# A minibinder at the surface of a carbon-nitrogen hydrolase

The target was a carbon-nitrogen hydrolase: MRVALIPMQVEDGNFGANWREFKRRFNEALEHRPDFIVFPEYCLTGFREWDFSGAELYDEITARVSELARKNNVYVVFGLLEPYKNCVYNSALLIGRNGEVLLKHRKFQEPYKFCTGNTVRTARTEFGKVAIIICGDLYNRRIAKWVRRKRPDFLFVPMEYSPEYGEPNEEDIAAMSERVGLLGVKTFIVNSFPPGGAWVFDGDGTLIGESRGEELLLWEGQP

The starting design was an 87-residue minibinder: DKEIIRDLYDSLKFQFDLAMKKIARMEDIEKAKKLAEFVKKKQKEMLEWYREEAKTEEDKKRIDEIFKVLEEEYQKALEIIKEKEGQ

Predicted starting complex, target first:
């Protein structure tokens, strides 16, 4: 299994620029012949100052990313704003090799005006059972219960880490390591730039892959 | 809702505890002050939002208790920064 984690640059409120950057980084990842290309939390719209207008792009974004996945026979994981009834969710999708939506996760750990998710779903792939959680969900106790009950073989975590915290450092890595070890699942984490970064942890919380800034992280191995 | 408010507290507490660890290791006092102030501001904005949207007085009281606890944590951060300034 080959996983490309893309700590892409995200410009809040600028779908046009983000789409160009998404495509550029997608094509960069294809040079490595990946099975999965993984992008950050709400990476095509960003999110700032309670501006939920990016949720109106949900169908267009999903269609565009589905077409990229289908044309190139790859799985894609990415975050986006999801409108549903009178709510907006902070969501992430797994797009299959045929462009189908295989999995949707709605963030639990969202302290803003978002509606919150209430379940962790899984999808089966040729590499095993996969789940998605988003950013702060990694530290949520209800998420931990769901993940342990569902027993995915591996976990993707799209993230947006506020630049005001500075670059992720040893304290951030130690916190992620501890939480992954409690989940007991191999975990792939990707953060939007700035400040970027990507990490791969074994199920015991051991860091087995890392990149900094915008650098693509390629990981190859068994789930 | 009680579960939503608990999740809010857990998130805010975690973010603050991580910031405290970073502050304790920072050599740059001004960056440490800015990080402490940023975290406090962020938490205040979120708690005020949830308080305005709360539909029961019980939930408002729970949010006010979270405000108090996090203010106490902020004062601890200021003490750590003052000790660094005195070294």
């Amino acid at each position: 299994m080959r996983v490309a984690l893309i700590p892409m640059q995200v410009e809040d409120g600028n779908f046009g620029a983000n789409w160009r950057e998404f495509k550029r980084r997608f094509n960069e990842a294809l040079e490595h012949r990946p099975d999965f290309i993984v992008f950050p939390e709400y990476c095509l719209t960003g999110f700032r100052e309670w501006d939920f207008s990016g949720a109106e792009l949900y169908d267009e974004i999903t269609a565009r990313v589905s077409e990229l996945a289908r044309k190139n026979n790859v799985y894609v994981v990415f975050g986006l704003l999801e409108p549903y009834k009178n709510c907006v969710y902070n969501s992430a999708l797994l797009i299959g090799r045929n462009g189908e939506v295989l999995l949707k996760h709605r963030k639990f750990q969202e302290p803003y005006k978002f509606c919150t998710g209430n379940t962790v779903r899984t999808a089966r792939t040729e590499f095993g059972k996969v789940a998605i959680i988003i950013c702060g969900d990694l530290y949520n106790r209800r998420i931990a219960k769901w993940v342990r009950r569902k027993r995915p073989d591996f976990l993707f975590v799209p993230m947006e880490y506020s630049p005001e915290y500075g670059e992720p450092n040893e304290e951030d890595i130690a916190a992620m390591s501890e939480r992954v070890g409690l989940l007991g699942v191999k975990t792939f984490i990707v953060n939007s730039f700035p400040p970027g970064g990507a990490w791969v942890f074994d199920g015991d919380g051991t860091l087995i892959g890392e990149s900094r800034g915008e650098e693509l992280l390629l990981w190859e191995g068994q789930p | 809702d009680k579960e939503i408010i608990r999740d809010l507290y857990d998130s805010l507490k975690f973010q603050f505890d991580l910031a405290m660890k970073k502050i304790a290791r920072m050599e740059d006092i001004e960056k440490a002050k800015k990080l402490a102030e940023f975290v406090k501001k962020k938490q205040k904005e979120m708690l005020e939002w949830y308080r305005e949207e709360a539909k029961t007085e019980e939930d408002k009281k729970r949010i006010d208790e979270i405000f108090k606890v996090l203010e106490e944590e902020y004062q601890k951060a200021l003490e750590i920064i003052k000790e660094k300034e005195g070294q």

The site on the target comprised a basic patch (Arg141, Arg142), an acidic patch (Glu170, Glu171, Asp172), a surface formed by Tyr139 and Ala175, and loops around Tyr112 and Tyr165. The binder's first helix ran from one charged patch to the other, while its second lay against the loops. Every residue numbered above 100 here belongs to the target, and the rest to the binder.

All structures were computer models, and all effects on binding were predicted, not measured. Each design was built on and compared with the template, the best design up to that point.

## The acidic patch and the Tyr165 loop

The predicted outcome of Arg25→Lys/Lys42→Arg was a gain in binding, and this design became the template. Lys25 kept the salt bridges to Glu170 and Glu171 without arginine's packing against Glu171, while position 42 only grazed the target before and after. Elsewhere, Ala19 and Lys22 settled against Tyr165 as Val39 left it. Neither substitution could be credited separately.

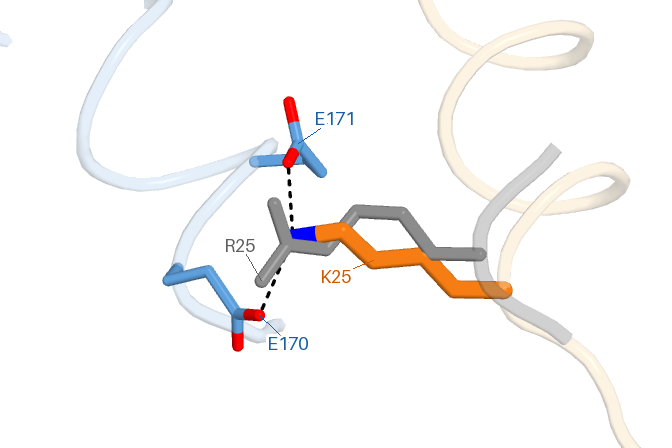
Arg25→Lys beside Glu170 and Glu171, with the old side chain gray, the new one orange and target residues blue. In every panel, a dashed line is a polar contact in that particular model; a bond that most other predictions lack is treated as absent in the text.

Leu35→His/Phe38→Leu left the binder's modelled hold far looser. Both second-helix positions still touched Tyr165, but Leu38 no longer reached Ser162, and Ala19 and Lys22 lost their contacts with Tyr165. The pair may have disturbed how both helices met this loop.

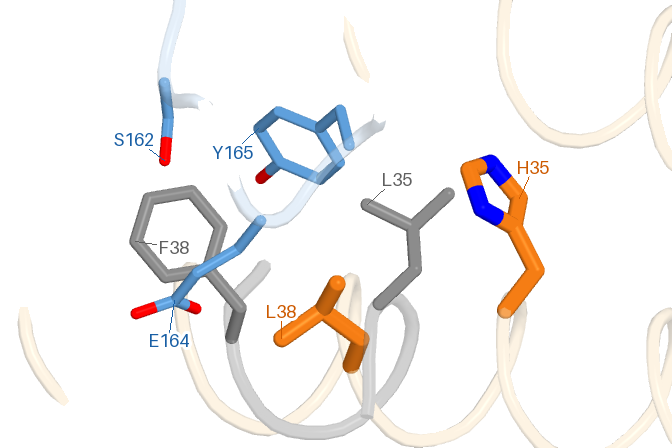
Leu35→His/Phe38→Leu with target Ser162, Glu164 and Tyr165.

Phe38→Asn boosted predicted affinity and was carried forward. The ring had lain against Ser162, Glu164 and Tyr165, whereas asparagine touched only Glu164. Gln15 now hydrogen-bonded to Tyr165, and Ser11 to Gln109. A small polar residue may have let the loop settle differently, and loss of the ring alone seemed unlikely to explain the previous result.

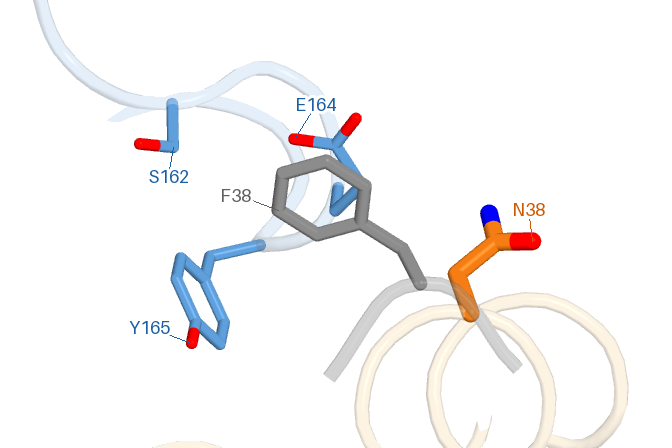
Phe38→Asn with target Ser162, Glu164 and Tyr165.

## The basic patch and Gln109

The computed effect of Asp10→Trp/Gln15→Glu was a reduction in binding. Tryptophan replaced a salt bridge to Arg141 with simple packing. Glu15 preserved glutamine's contacts with Tyr165, but Arg42 lost its salt bridge to Glu164. Poorer charge pairing was a plausible cause.

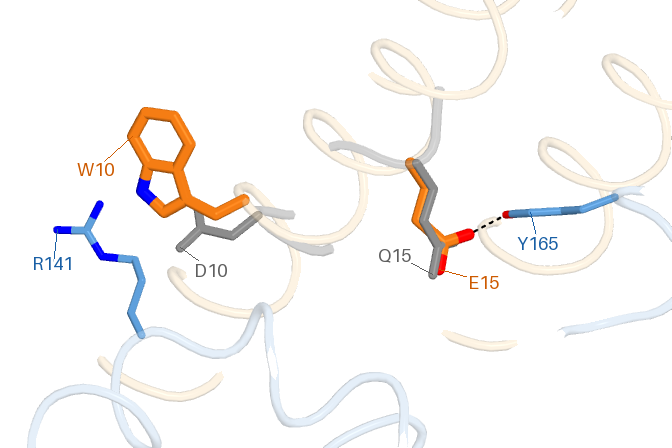
Asp10→Trp/Gln15→Glu with target Arg141 and Tyr165.

The Glu3→Asp/Ser11→Gly design was predicted to bind about equally well, so the template stayed. The shorter Asp3 gave up packing against Arg142, and glycine removed serine's hydrogen bond to Gln109. A new backbone hydrogen bond from Asp7 to Gln109 may have compensated.

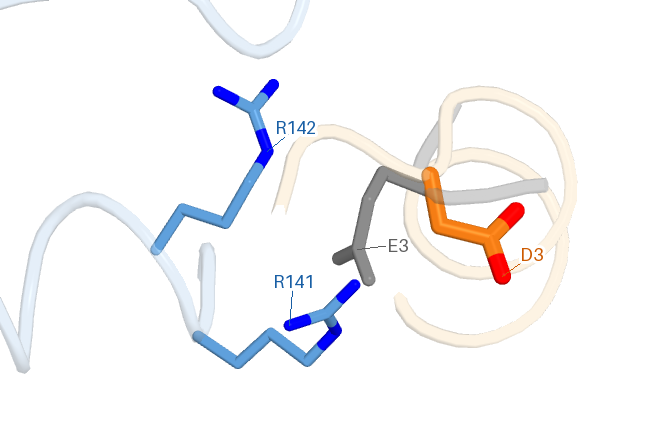
Glu3→Asp with target Arg141 and Arg142.

For Ser11→Phe/Arg42→Lys, the predicted effect was favorable, and both entered the template. Phe11 traded a hydrogen bond to Gln109 for packing against it, offering a broad face where serine had offered a hydroxyl. Lys42 kept the Glu164 salt bridge but lost arginine's contacts with Ser162 and Tyr165. The ring may have helped, though it was never introduced alone.

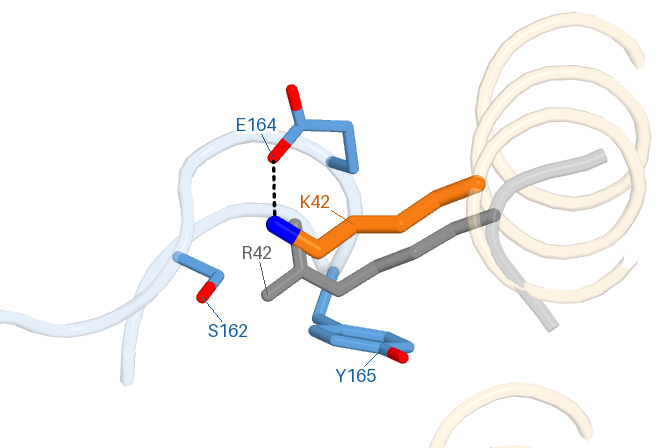
Arg42→Lys with target Ser162, Glu164 and Tyr165.

The outcome of Asp7→Gln/Val39→Tyr was a large loss of predicted binding. Asp7 had made a salt bridge to Arg142 and hydrogen bonds to Asn140 and Gln109, while neutral glutamine merely brushed Arg142. Tyr39 rested against Tyr165 as valine had, which made the broken polar network the likelier cause.

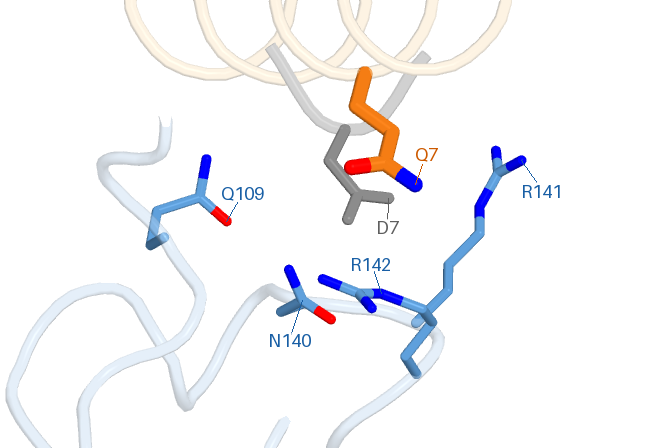
Asp7→Gln with target Gln109, Asn140, Arg141 and Arg142.

## Tyr139 and the Tyr112 loop

Asp7→Glu/Phe14→Tyr left the modelled grip much weaker. Glutamate kept the Arg142 salt bridge but, being one carbon longer, missed the hydrogen bonds to Asn140 and Gln109. Tyr14 retained the packing against Tyr139 and Ala175. Either charge alone was insufficient at position 7, or the added hydroxyl at 14 was unwelcome, or both.

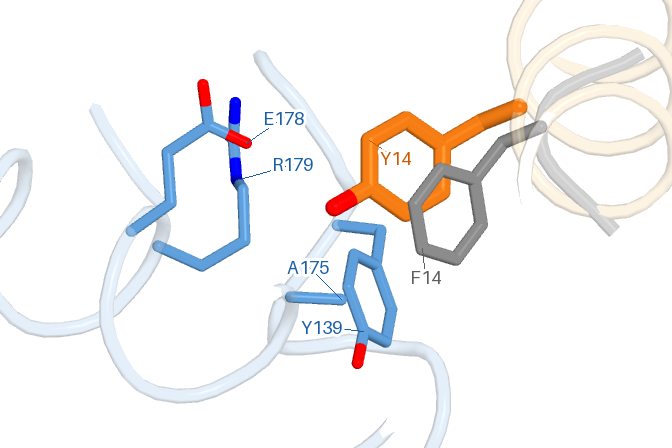
Phe14→Tyr with target Tyr139, Ala175, Glu178 and Arg179.

Ala19→Leu/Trp49→Tyr raised predicted affinity and became the template. Position 19 made no lasting target contact with either side chain, and Tyr49 lay against Tyr112 and Lys113 as tryptophan had. Nearby on the second helix, Met46 gained packing against Glu110, but the contacts did not clearly explain the improvement.

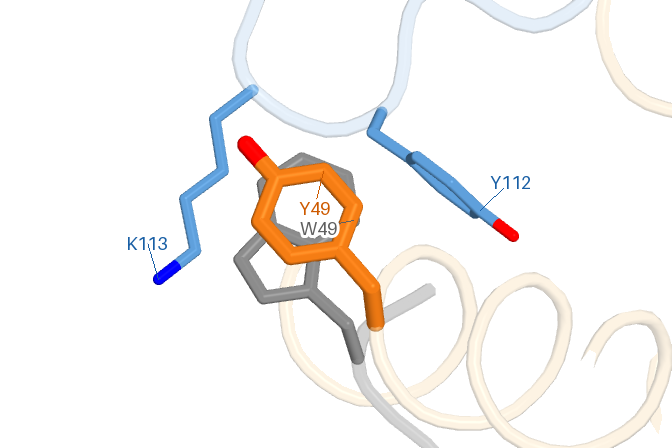
Trp49→Tyr with target Tyr112 and Lys113.

The computed effect of Phe14→Pro/Lys42→Arg was a steep reduction in binding. Proline touched Tyr139 but lost Ala175, and Phe11 and Met46 both came away from Glu110. Arg42 exchanged Tyr165 packing for a hydrogen bond to Tyr112. Because Arg42 had served in earlier templates, suspicion fell on proline, which lacks the backbone NH that a helix uses for hydrogen bonding.

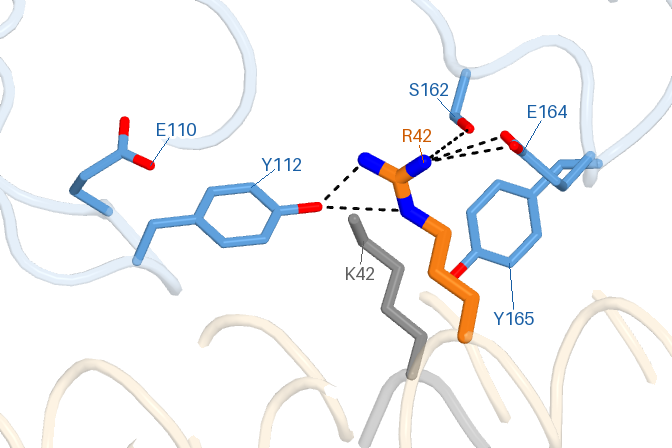
Lys42→Arg with target Tyr112, Ser162, Glu164 and Tyr165.

## The surface around Ala175

The Phe11→Gln/Leu18→Gln design was expected to bind far worse. Gln11 lost the ring's packing against Gln109 and Glu110. Leu18 had nestled against Glu171 and Asp172, whereas Gln18 hydrogen-bonded to the Glu171 backbone. That bond apparently could not repay the loss of hydrophobic surface at both positions.

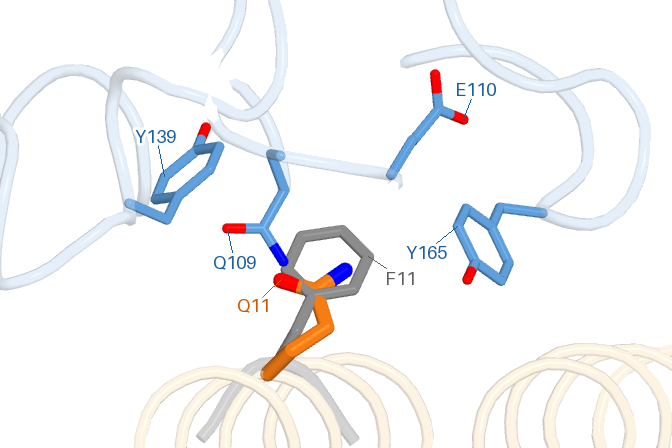
Phe11→Gln with target Gln109, Glu110, Tyr139 and Tyr165.

For Phe14→Asn/Leu18→Ile, the predicted effect was unfavorable. Asn14 reached Tyr139 but not Ala175, and Ile18 moved onto Ala175, leaving Glu171 and Asp172. A smaller residue at 14 and a differently branched one at 18 probably covered this surface less completely.

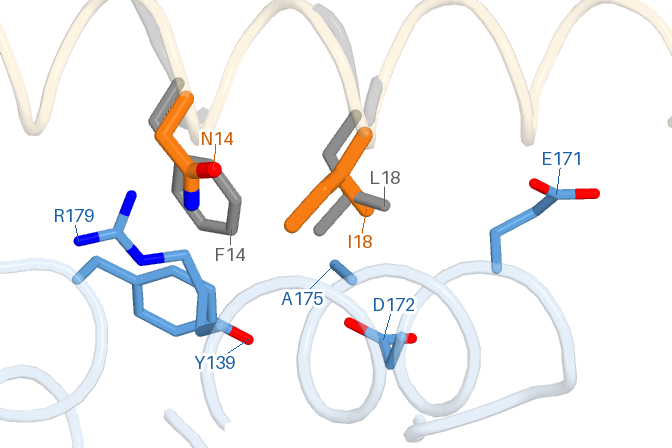
Phe14→Asn/Leu18→Ile with target Tyr139, Glu171, Asp172 and Ala175.

The outcome of Phe14→Leu/Leu18→Pro was a severe loss of predicted binding. The binder could not be placed reliably, so its new contacts were unknown. Removing the ring from Tyr139 and Ala175 while putting proline into the helix plausibly damaged both packing and backbone shape.

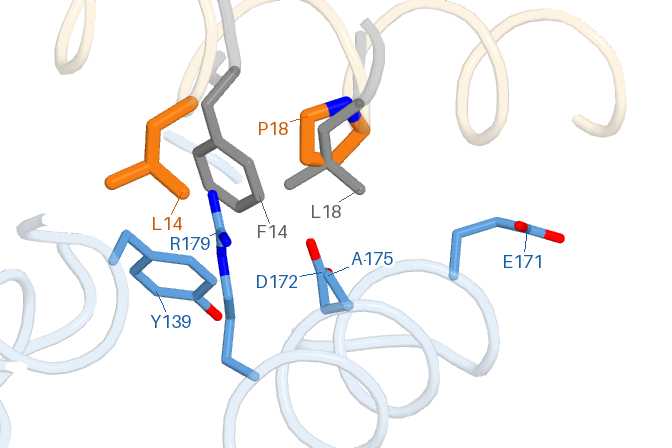
Phe14→Leu/Leu18→Pro with target Tyr139, Glu171, Asp172 and Ala175.

## Asp172 and the adjoining loop

Asp7→Gln/Lys22→Leu left the predicted hold far looser, with no dependable bound arrangement. In the template, Asp7 paired with Arg142, while Lys22 paired with Asp172 and hydrogen-bonded to Tyr161. Neutralizing both presumably released an anchor toward each end of the first helix.

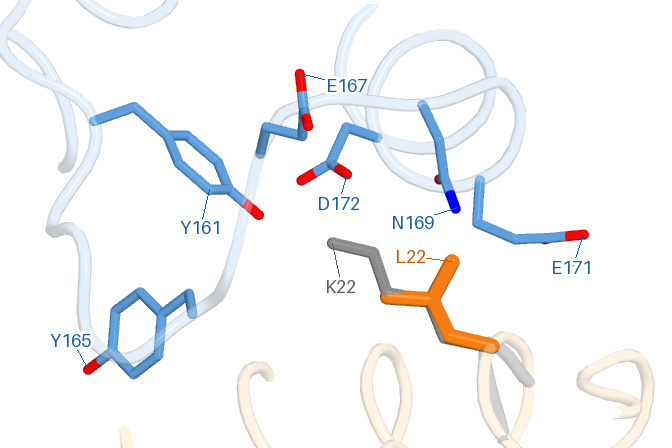
Lys22→Leu, laid onto the template's pose, with target Tyr161, Asn169, Glu171 and Asp172.

Lys22→Tyr/Asn38→Ser greatly compromised predicted affinity, and the binder's position was again uncertain. Tyrosine could not supply lysine's positive charge to Asp172, and serine offered less than asparagine to lay against Glu164. Together with the previous design, this suggested that Lys22 mattered, although neither isolated it.

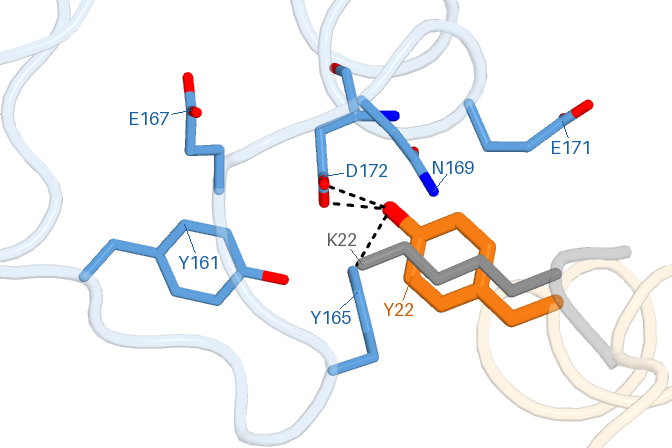
Lys22→Tyr with target Tyr161, Asn169, Glu171 and Asp172.

The Leu18→Asp design was predicted to bind far worse, a result attributable to a single substitution. No trustworthy model of the complex emerged. A carboxylate where leucine had lain against Glu171 and Asp172 probably added charge repulsion to the loss of packing. Even acidic residues offer carbon atoms for a hydrophobic neighbor to rest on.

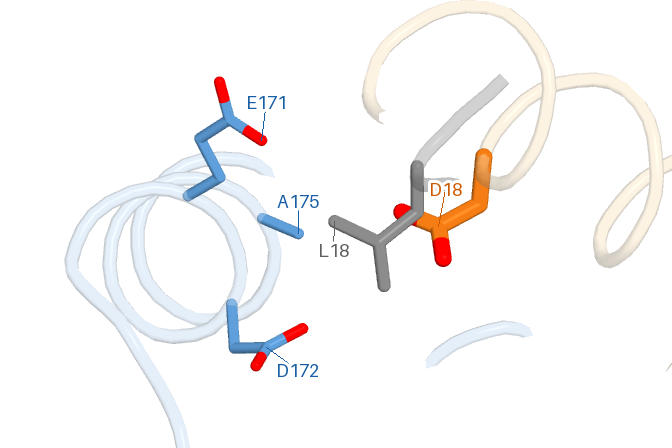
Leu18→Asp with target Glu171, Asp172 and Ala175.

The computed effect of Asn38→His was a reduction in binding. Histidine kept the Glu164 contact and added Tyr165, but Gln15 lost Tyr165, Leu18 lost Asp172, and Lys42 lost its hydrogen bond to Ser162. Like the original phenylalanine, a larger side chain here seemed to gain contacts at other residues' expense.

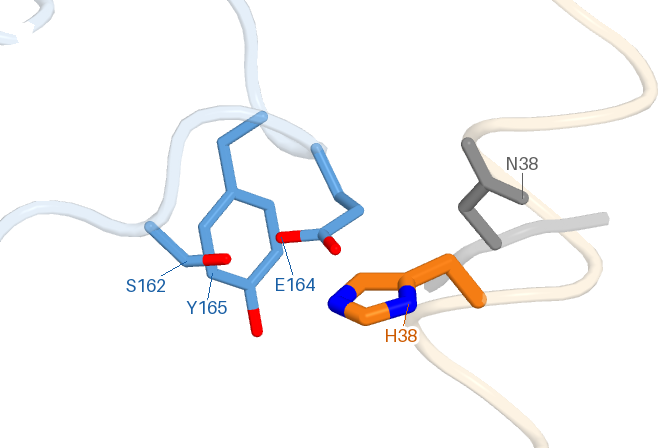
Asn38→His with target Ser162, Glu164 and Tyr165.

## The whole interface

The best design overall was: DKEIIRDLYDFLKFQFDLLMKKIAKMEDIEKAKKLAENVKKKQKEMLEYYREEAKTEEDKKRIDEIFKVLEEEYQKALEIIKEKEGQ

It carried Ser11→Phe/Ala19→Leu/Arg25→Lys/Phe38→Asn/Trp49→Tyr, with position 42 back at lysine. Its interface was modelled with confidence, and it was predicted to bind far better than the starting design.

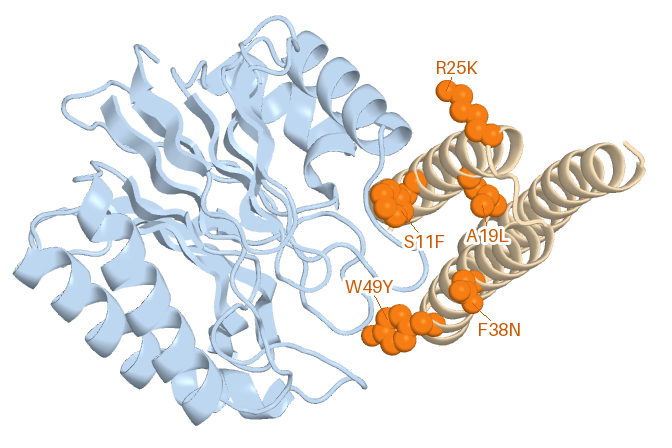
The final complex, with the target pale blue, the binder pale orange and side chains that differ from the start as orange spheres.

The predictions favored a first helix with an acidic beginning, a hydrophobic middle and a basic end. Asp7 and Asp10 met the target's arginines; Phe11, Phe14 and Leu18 covered the surface from Gln109 to Asp172; and Lys22 and Lys25 faced the acidic patch. On the second helix, they favored a small polar Asn38, in a design where Leu35 and Val39 lay against Tyr165, Lys42 paired with Glu164, and Met46, Tyr49 and Tyr50 gathered around Tyr112.

The clearest things to avoid, shown by single substitutions, were an acid at 18 and a ring at 38. Paired substitutions also argued against lengthening or neutralizing Asp7, replacing Phe14, removing the charge of Lys22, and putting proline in the middle of the first helix.